# Swapping residues in a nanobody against Dinitrogenase iron-molybdenum cofactor

The target is the protein named Dinitrogenase iron-molybdenum cofactor.

Target sequence: MIKMSTKKIAFPGTVEGLNGELVGHFGHTPTFLTIEYDENTKAVITVEVIQNSPHEQGGCMTPVMLLKNNGVSEVVVGGIGQRPLMGFIQVGIEPYRGIQGTIKQNFEAFKQNLLKKLSQATCQH

Starting nanobody: EVQLVESGGGLVQAGESLRLSCAASGSLSGLVLIGWYRQPPGKQREGVAAISSRGILLYAESVKGRFAISKANAKNTVYLQMNSLRPEDTAVYYCKVDLIEDEYWGQGTQVTVSS

The two are predicted to dock like this:
């Protein structure tokens, strides 16, 4: 039986989408861009945009729960406070430190295992 | 292949409105975003407004409340309604389509806002 295994990785984003710079602060990003990809081949299946304060959530949901409810398993951030970081780990979302560059460049770096996992880092510059 | 044709640019006075159109032809399979960029004189190209494949509207902060992006489903055409125009909105406006693996640009249309 051939079983398709997919994962979804999220990036704080802007109107410029995949070619926009990774937004440096996780806190109040207005949107996330998500990439659903094949876990084995890393082929992209879908790319979608999520509003951080959409009408459907009523503006009360934390970004951590927003991403969890959207089936996200990984997130790439430029900077993140301890509380959201612990929140990601608690709900099973793996946080990664992004690099300076576009979302597309960060996804390529992620596919090459070039991004540092933040779940194992406690203090960094 | 995707082809994009912009229209609707021109010279207007500050406070006036313009409506840009972008007609897309070809396959939009794998669409991520369709929308508008602009290049002001002597500056880098910047994103203005976009619509996601699922209809989420995105705007640059500088145009929120003044510009509105929309899509005519039957025509595969994207519009940018630009209200309360300011001289700093002067730029070449480009339509752009982002697909998962590729991007396509229109040729651009000039918008000039005089005081």
């Amino acid at each position: 039986m051939i079983k398709m295994s997919t994962k979804k990785i999220a990036f704080p984003g802007t109107v410029e989408g995949l070619n926009g710079e990774l937004v440096g602060h996780f806190g109040h990003t207005p949107t996330f861009l998500t990439i659903e990809y094949d876990e084995n081949t890393k082929a992209v299946i879908t790319v979608e945009v999520i509003q951080n304060s959409p009408h459907e959530q009523g503006g009360c949901m934390t970004p951590v729960m927003l991403l969890k409810n959207n089936g996200v398993s990984e997130v790439v951030v430029g900077g993140i406070g301890q509380r959201p970081l612990m929140g990601f780990i608690q709900v099973g979302i793996e946080p990664y430190r992004g690099i300076q560059g576009t979302i597309k460049q960060n996804f390529e770096a992620f596919k090459q295992n070039l991004l540092k996992k933040l779940s194992q880092a406690t203090c960094q510059h | 292949e995707v082809q994009l044709v912009e229209s609707g640019g021109g010279l207007v006075q500050a406070g006036e409105s313009l409506r840009l159109s972008c007609a897309a032809s070809g396959s939009l399979s794998g669409l991520v975003l369709i929308g508008w960029y602009r290049q002001p004189p002597g500056k880098q190209r910047e994103g203005v407004a976009a619509i996601s494949s699922r209809g989420i509207l995105l705007y640059a902060e500088s145009v929120k409340g003044r510009f509105a992006i929309s899509k005519a489903n039957a025509k595969n055409t994207v519009y940018l309604q630009m209200n309360s125009l300011r001289p700093e909105d002067t730029a070449v406006y480009y339509c752009k389509v982002d697909l998962i693996e590729d991007e396509y640009w229109g040729q651009g249309t000039q918008v000039t806002v005089s005081s």

Every structure and every change in binding described here is a prediction, not a measurement.

1. What does L58R+I100L do to the starting design, our first baseline? Result: the modelled interaction gets much weaker. L58 in the binder's CDR2 loop rests against target V15, T31 and V49, while I100 in CDR3 meets target V44. The variant has no reliable placement on the target. A charge in that largely nonpolar patch is a plausible cause, though two swaps are involved.

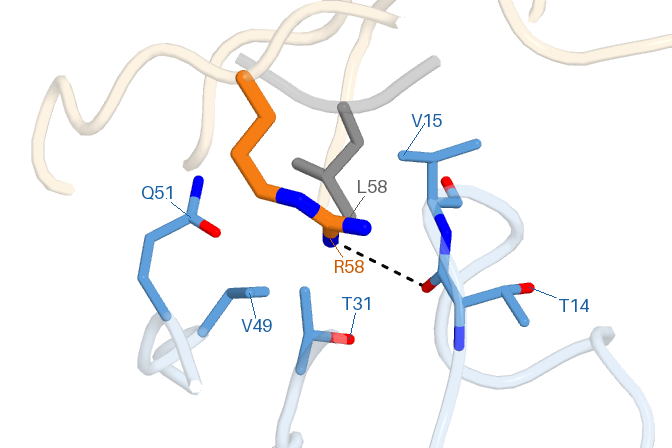
L58R is shown near target V15, T31 and V49, with the old side chain gray, the new one orange and target residues blue. Only one of the repeated predictions is pictured each time, with dashes for its possible hydrogen bonds; the text counts only contacts that most of the models share.

2. How does S52G+R54G fare in CDR2? Result: it is predicted to bind far more weakly. Binder S52 sits against target V49, and R54 forms a salt bridge, a pairing of opposite charges, with target E48. Glycine removes both side chains and loosens the backbone, which may be why no convincing complex emerges.

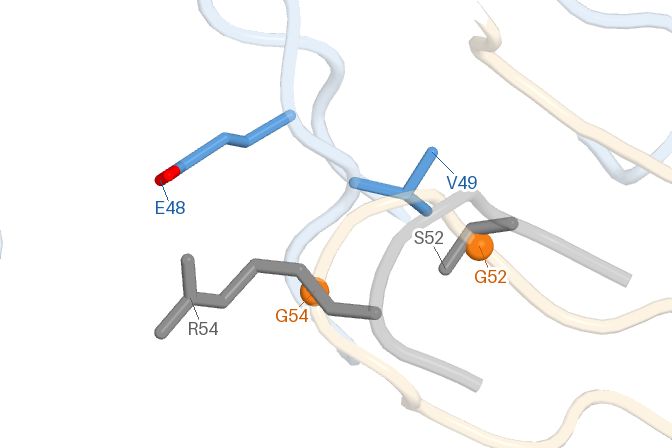
S52G+R54G appears beside target E48 and V49.

3. What happens with I56F+I100G? Result: the variant comes out far behind in the prediction. Binder I56 in CDR2 leans on target Q51, and I100 on target V44. One swap adds a bulky ring and the other deletes a nonpolar side chain. The binding position becomes uncertain, and either could be responsible.

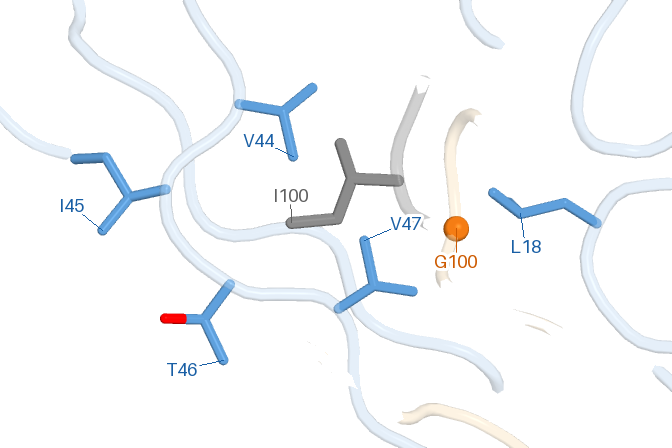
I100G is shown with target L18 and V44 through V47.

4. What about Y59R+I100L? Result: predicted binding is much weaker. Binder Y59 in CDR2 only grazes target V15, and leucine preserves the greasy character that I100 offers target V44. Yet the model cannot place the variant with confidence, and the old contacts do not explain so large a drop.

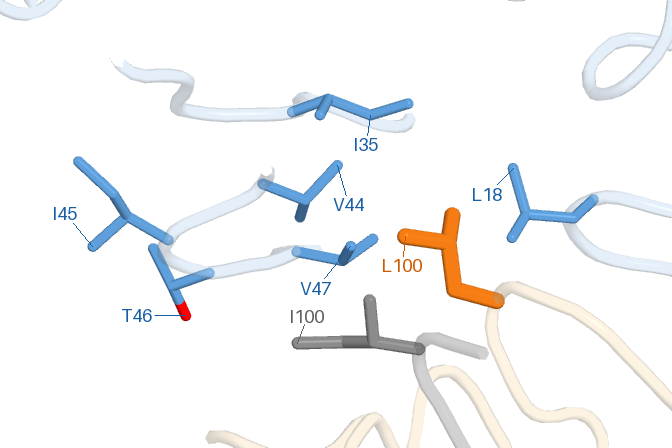
I100L appears with nearby target residues, including L18, V44 and V47.

5. How does A50V+I56H compare? Result: it falls far behind the baseline in the prediction. A50 in CDR2 lightly touches target V15, and valine demands more room there. Histidine puts a polar ring where I56 meets target Q51. With no dependable pose, the two effects cannot be separated here.

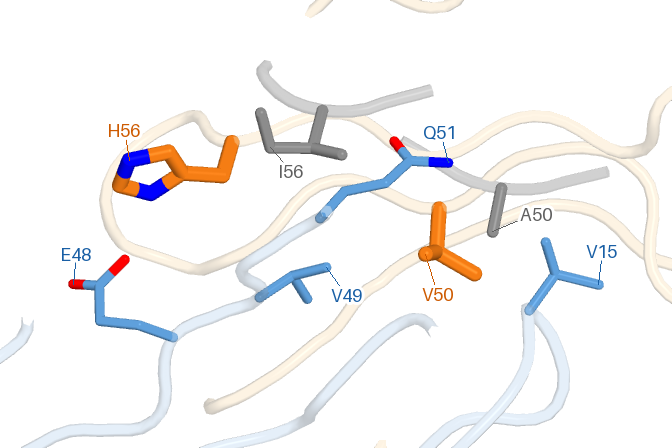
A50V+I56H is shown with target V15, E48, V49 and Q51.

6. What does L58R do alone? Result: the modelled interaction weakens sharply. This swap is enough to unsettle the pose without I100L. Leucine suits the hydrocarbon surfaces of target V15, T31 and V49, whereas arginine's charged tip probably finds nothing there to compensate for leaving water.

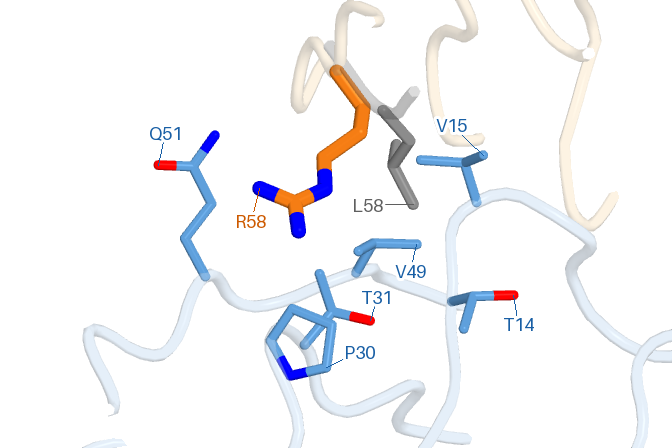
L58R appears among target T14, V15, P30, T31, V49 and Q51.

7. Where does V32D+L57F land? Result: far behind in the prediction. Binder V32 in CDR1 nestles against target V47, while L57 in CDR2 just brushes target Q51. The new contacts are uncertain, but aspartate's charge seems a poor partner for valine. The larger F57 may also contribute.

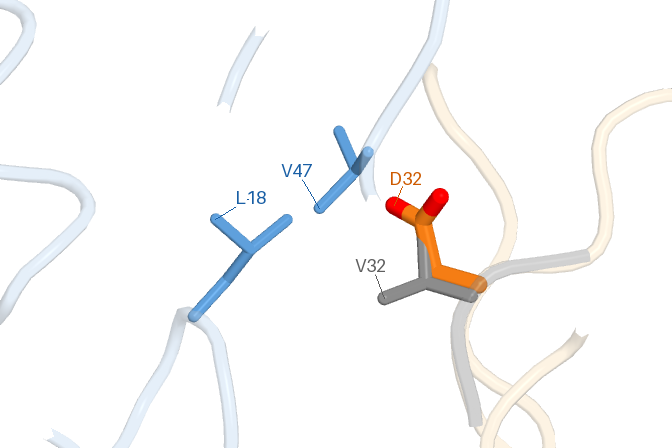
V32D is overlaid on the baseline pose near target L18 and V47.

8. What is the effect of L33Y+D98Q? Result: the nanobody is expected to bind much more weakly. L33 in CDR1 skims target V15, E16, G17 and V49, and D98 in CDR3 hydrogen-bonds to target N19. Tyrosine might crowd that space, or glutamine might disturb the bond, but the pose is too uncertain to tell.

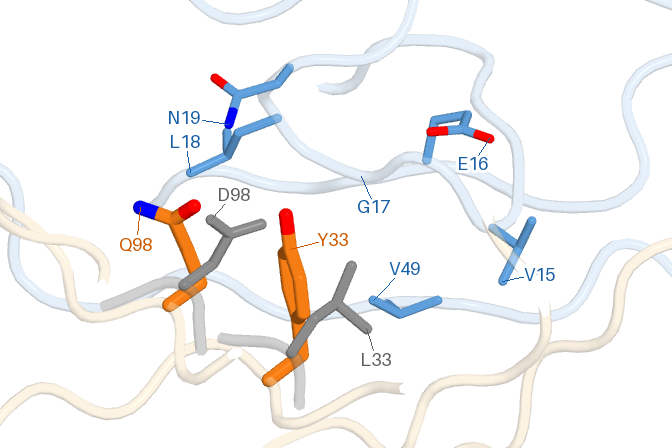
L33Y+D98Q is shown with target V15 through N19 and V49.

9. How does CDR3 respond to E101D+E103P? Result: the computed interaction becomes far weaker. Binder E101 has no consistent partner on the target, while E103 hydrogen-bonds to target N19. The variant finds no trustworthy binding position. Proline restricts the backbone and could reshape the loop, although its effect is not isolated.

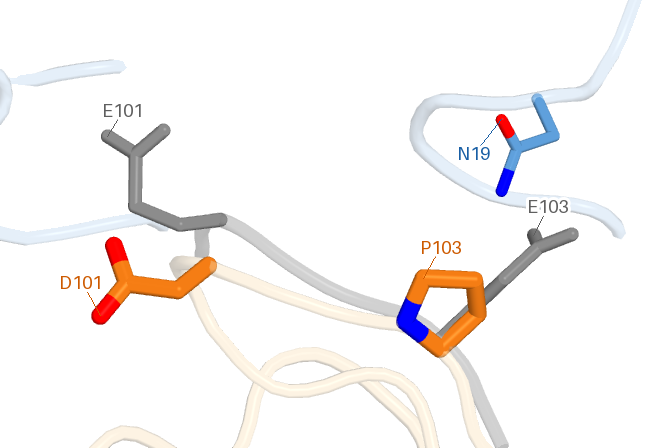
E101D+E103P is laid over the baseline pose beside target N19.

10. What comes of L58F+Y59R? Result: a large loss in predicted binding. Binder L58 fits against target V15, T31 and V49, with Y59 at the fringe of target V15. Phenylalanine stays nonpolar but may be the wrong shape. The complex is poorly defined, and the new charge at 59 could matter too.

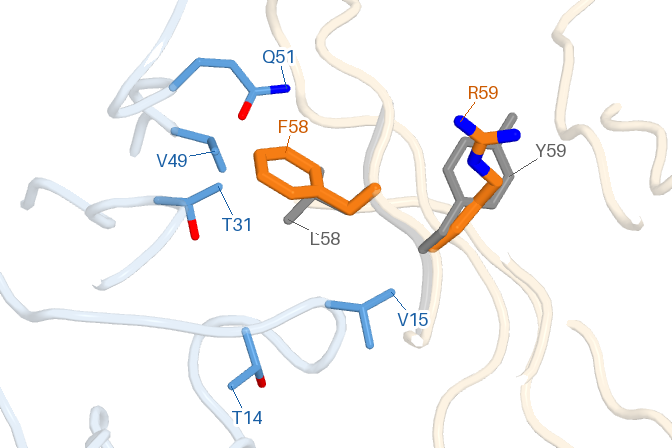
L58F+Y59R is superimposed on the baseline pose near target V15, T31 and V49.

11. Does V32L change anything? Result: yes, it is predicted to bind far more weakly. Leucine adds just one carbon to the side chain facing target V47, yet the nanobody no longer settles into a clear position. This suggests that size and shape matter here as well as nonpolar character.

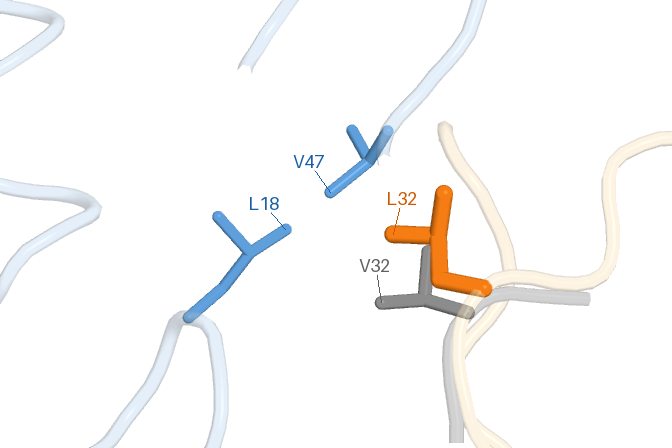
V32L appears next to target L18 and V47.

12. How does S52Y+D98I perform? Result: the prediction puts it far behind. A large ring replaces the small serine beside target V49, and isoleucine's side chain cannot make the hydrogen bond that D98 offers target N19. Either change could account for the lack of a credible pose.

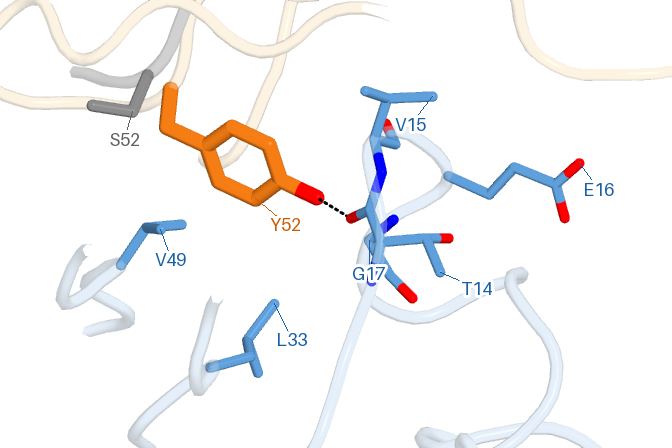
S52Y is shown with target T14 through G17, L33 and V49.

13. What does E103S do? Result: the modelled interaction gets stronger, and this variant becomes the baseline. The hydrogen bond from E103 to target N19 gives way to a faint touch from serine, while binder L58 gains a contact with target T14. That bond is apparently dispensable. Shedding a negative charge may help, but the contacts do not clearly explain the gain.

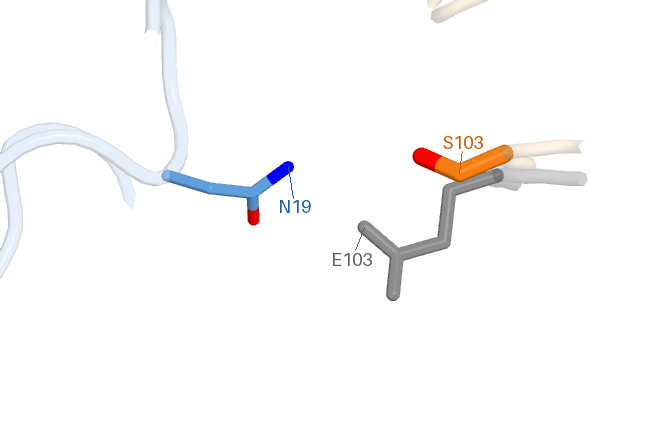
E103S appears beside target N19.

14. What happens when A50V is added to this baseline? Result: predicted binding becomes much weaker. Valine presses against target V15, which alanine hardly reaches. Elsewhere, however, framework residue Y37 of the binder loses its contact with target E16, and L58 loses target T14. The extra bulk may nudge the proteins out of alignment, so a closer local contact can cost more than it brings.

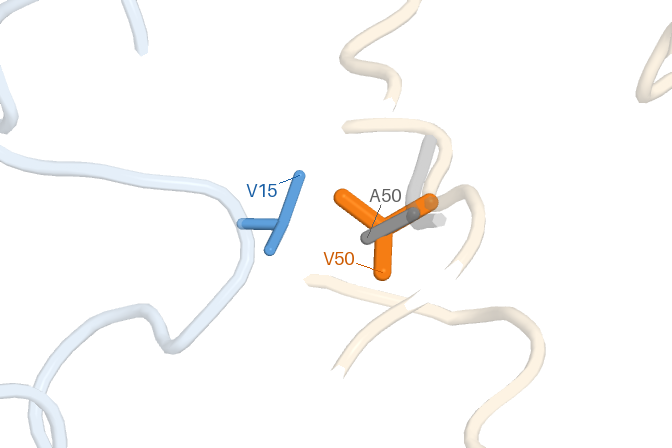
A50V is shown next to target V15.

15. And A50G+I100V? Result: this variant trails far behind in the prediction. Each swap removes one carbon, near target V15 and V44 respectively, and the placement becomes unreliable. Small gaps or a more flexible backbone could be at fault, but neither swap can be singled out.

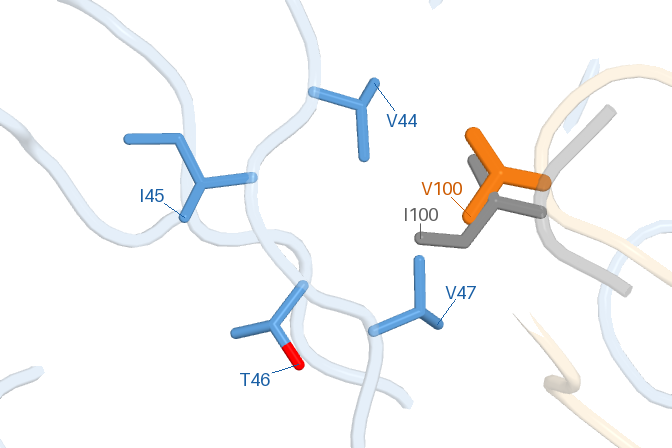
I100V appears alongside target V44, I45, T46 and V47.

16. How does V32R fare? Result: the modelled interaction is far weaker. A long, charged side chain replaces the valine touching target V47, leaving no well-defined complex. Together with the leucine and aspartate variants, this points to a spot suited to something compact and nonpolar.

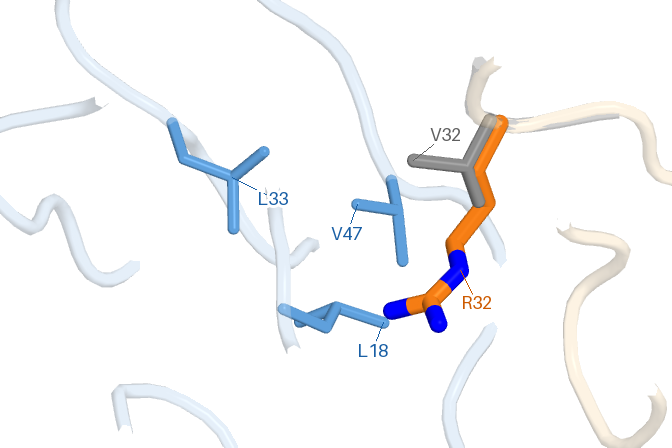
V32R is overlaid on the baseline pose with target L18, L33 and V47.

17. What does R54H change? Result: the variant is predicted to bind more weakly. Histidine still lies against target E48, but the salt bridge disappears, as does the contact between binder L58 and target T14. Histidine is shorter and mostly neutral, so arginine's charge and reach probably add something beyond simple contact.

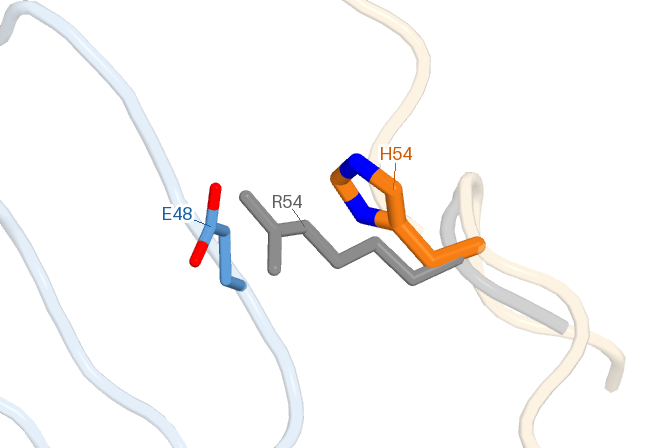
R54H is shown beside target E48.

18. Where does S53R+D98E land? Result: it comes out far ahead in the prediction and becomes the baseline. In CDR2, S53 only brushes target V47, whereas R53 forms a salt bridge with target E48. In CDR3, D98 by this stage merely grazes target E16 and N19. The longer E98 lies against target G17 and L18 and hydrogen-bonds to the L18 backbone. Binder Y37 also gains a hydrogen bond to the backbone of target E16, while L58 loses target T14. The new polar contacts plausibly drive the gain, but neither swap is tested alone.

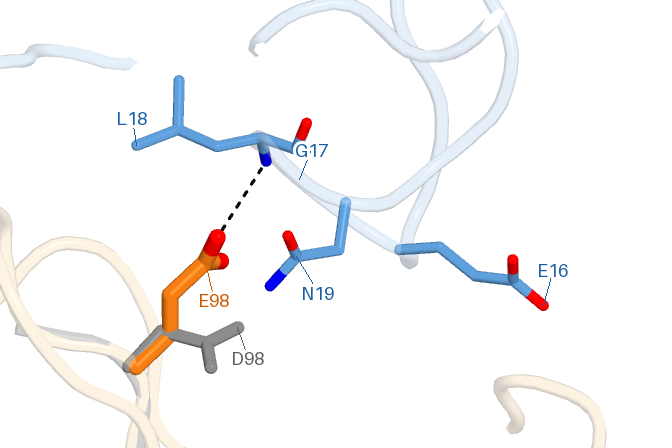
D98E appears with target E16, G17, L18 and N19.

The best design overall carries S53R+D98E+E103S. It is predicted to bind far more tightly than the starting nanobody, with a confidently modelled interface.

Final nanobody: EVQLVESGGGLVQAGESLRLSCAASGSLSGLVLIGWYRQPPGKQREGVAAISRRGILLYAESVKGRFAISKANAKNTVYLQMNSLRPEDTAVYYCKVELIEDSYWGQGTQVTVSS

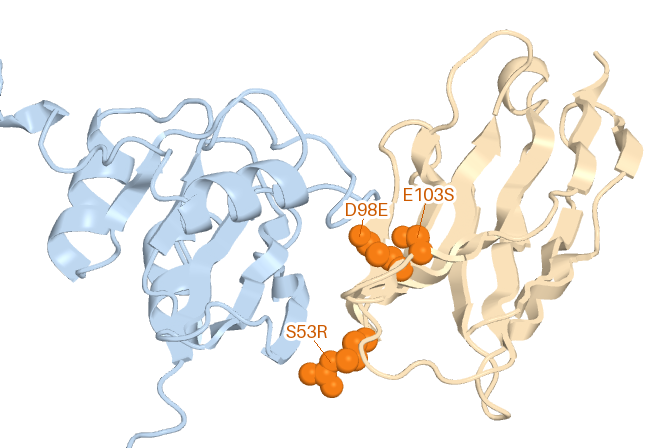
The final complex shows the target in pale blue and the binder in pale orange, with side chains changed by S53R+D98E+E103S as orange spheres.

So what does this target want from a binder? The predictions favor closely fitting, uncharged side chains over its exposed valines. Binder V32 meets target V47, L58 covers target V15, T31 and V49, and I100 meets target V44. The binder's small S52 and nonpolar I56 both rest on target V49, with I56 also reaching target Q51. Single swaps support keeping V32, L58 and the small A50, while the evidence at 52, 56 and 100 comes only from pairs.

Around that surface, the predictions favor polar groups with enough reach. Binder R53 and R54 both pair with target E48, and E98 bonds to the backbone of target L18. The framework joins in, with Y37 and the backbone of G47 hydrogen-bonding to target E16. At binder position 103, serine is preferred to glutamate.

The predictions argue against charge at binder positions 32 and 58, extra bulk at 32 and 50, and giving up the salt bridge at 54. Variants that introduce glycine or proline also fall far behind in the model, though always with more than one swap in play.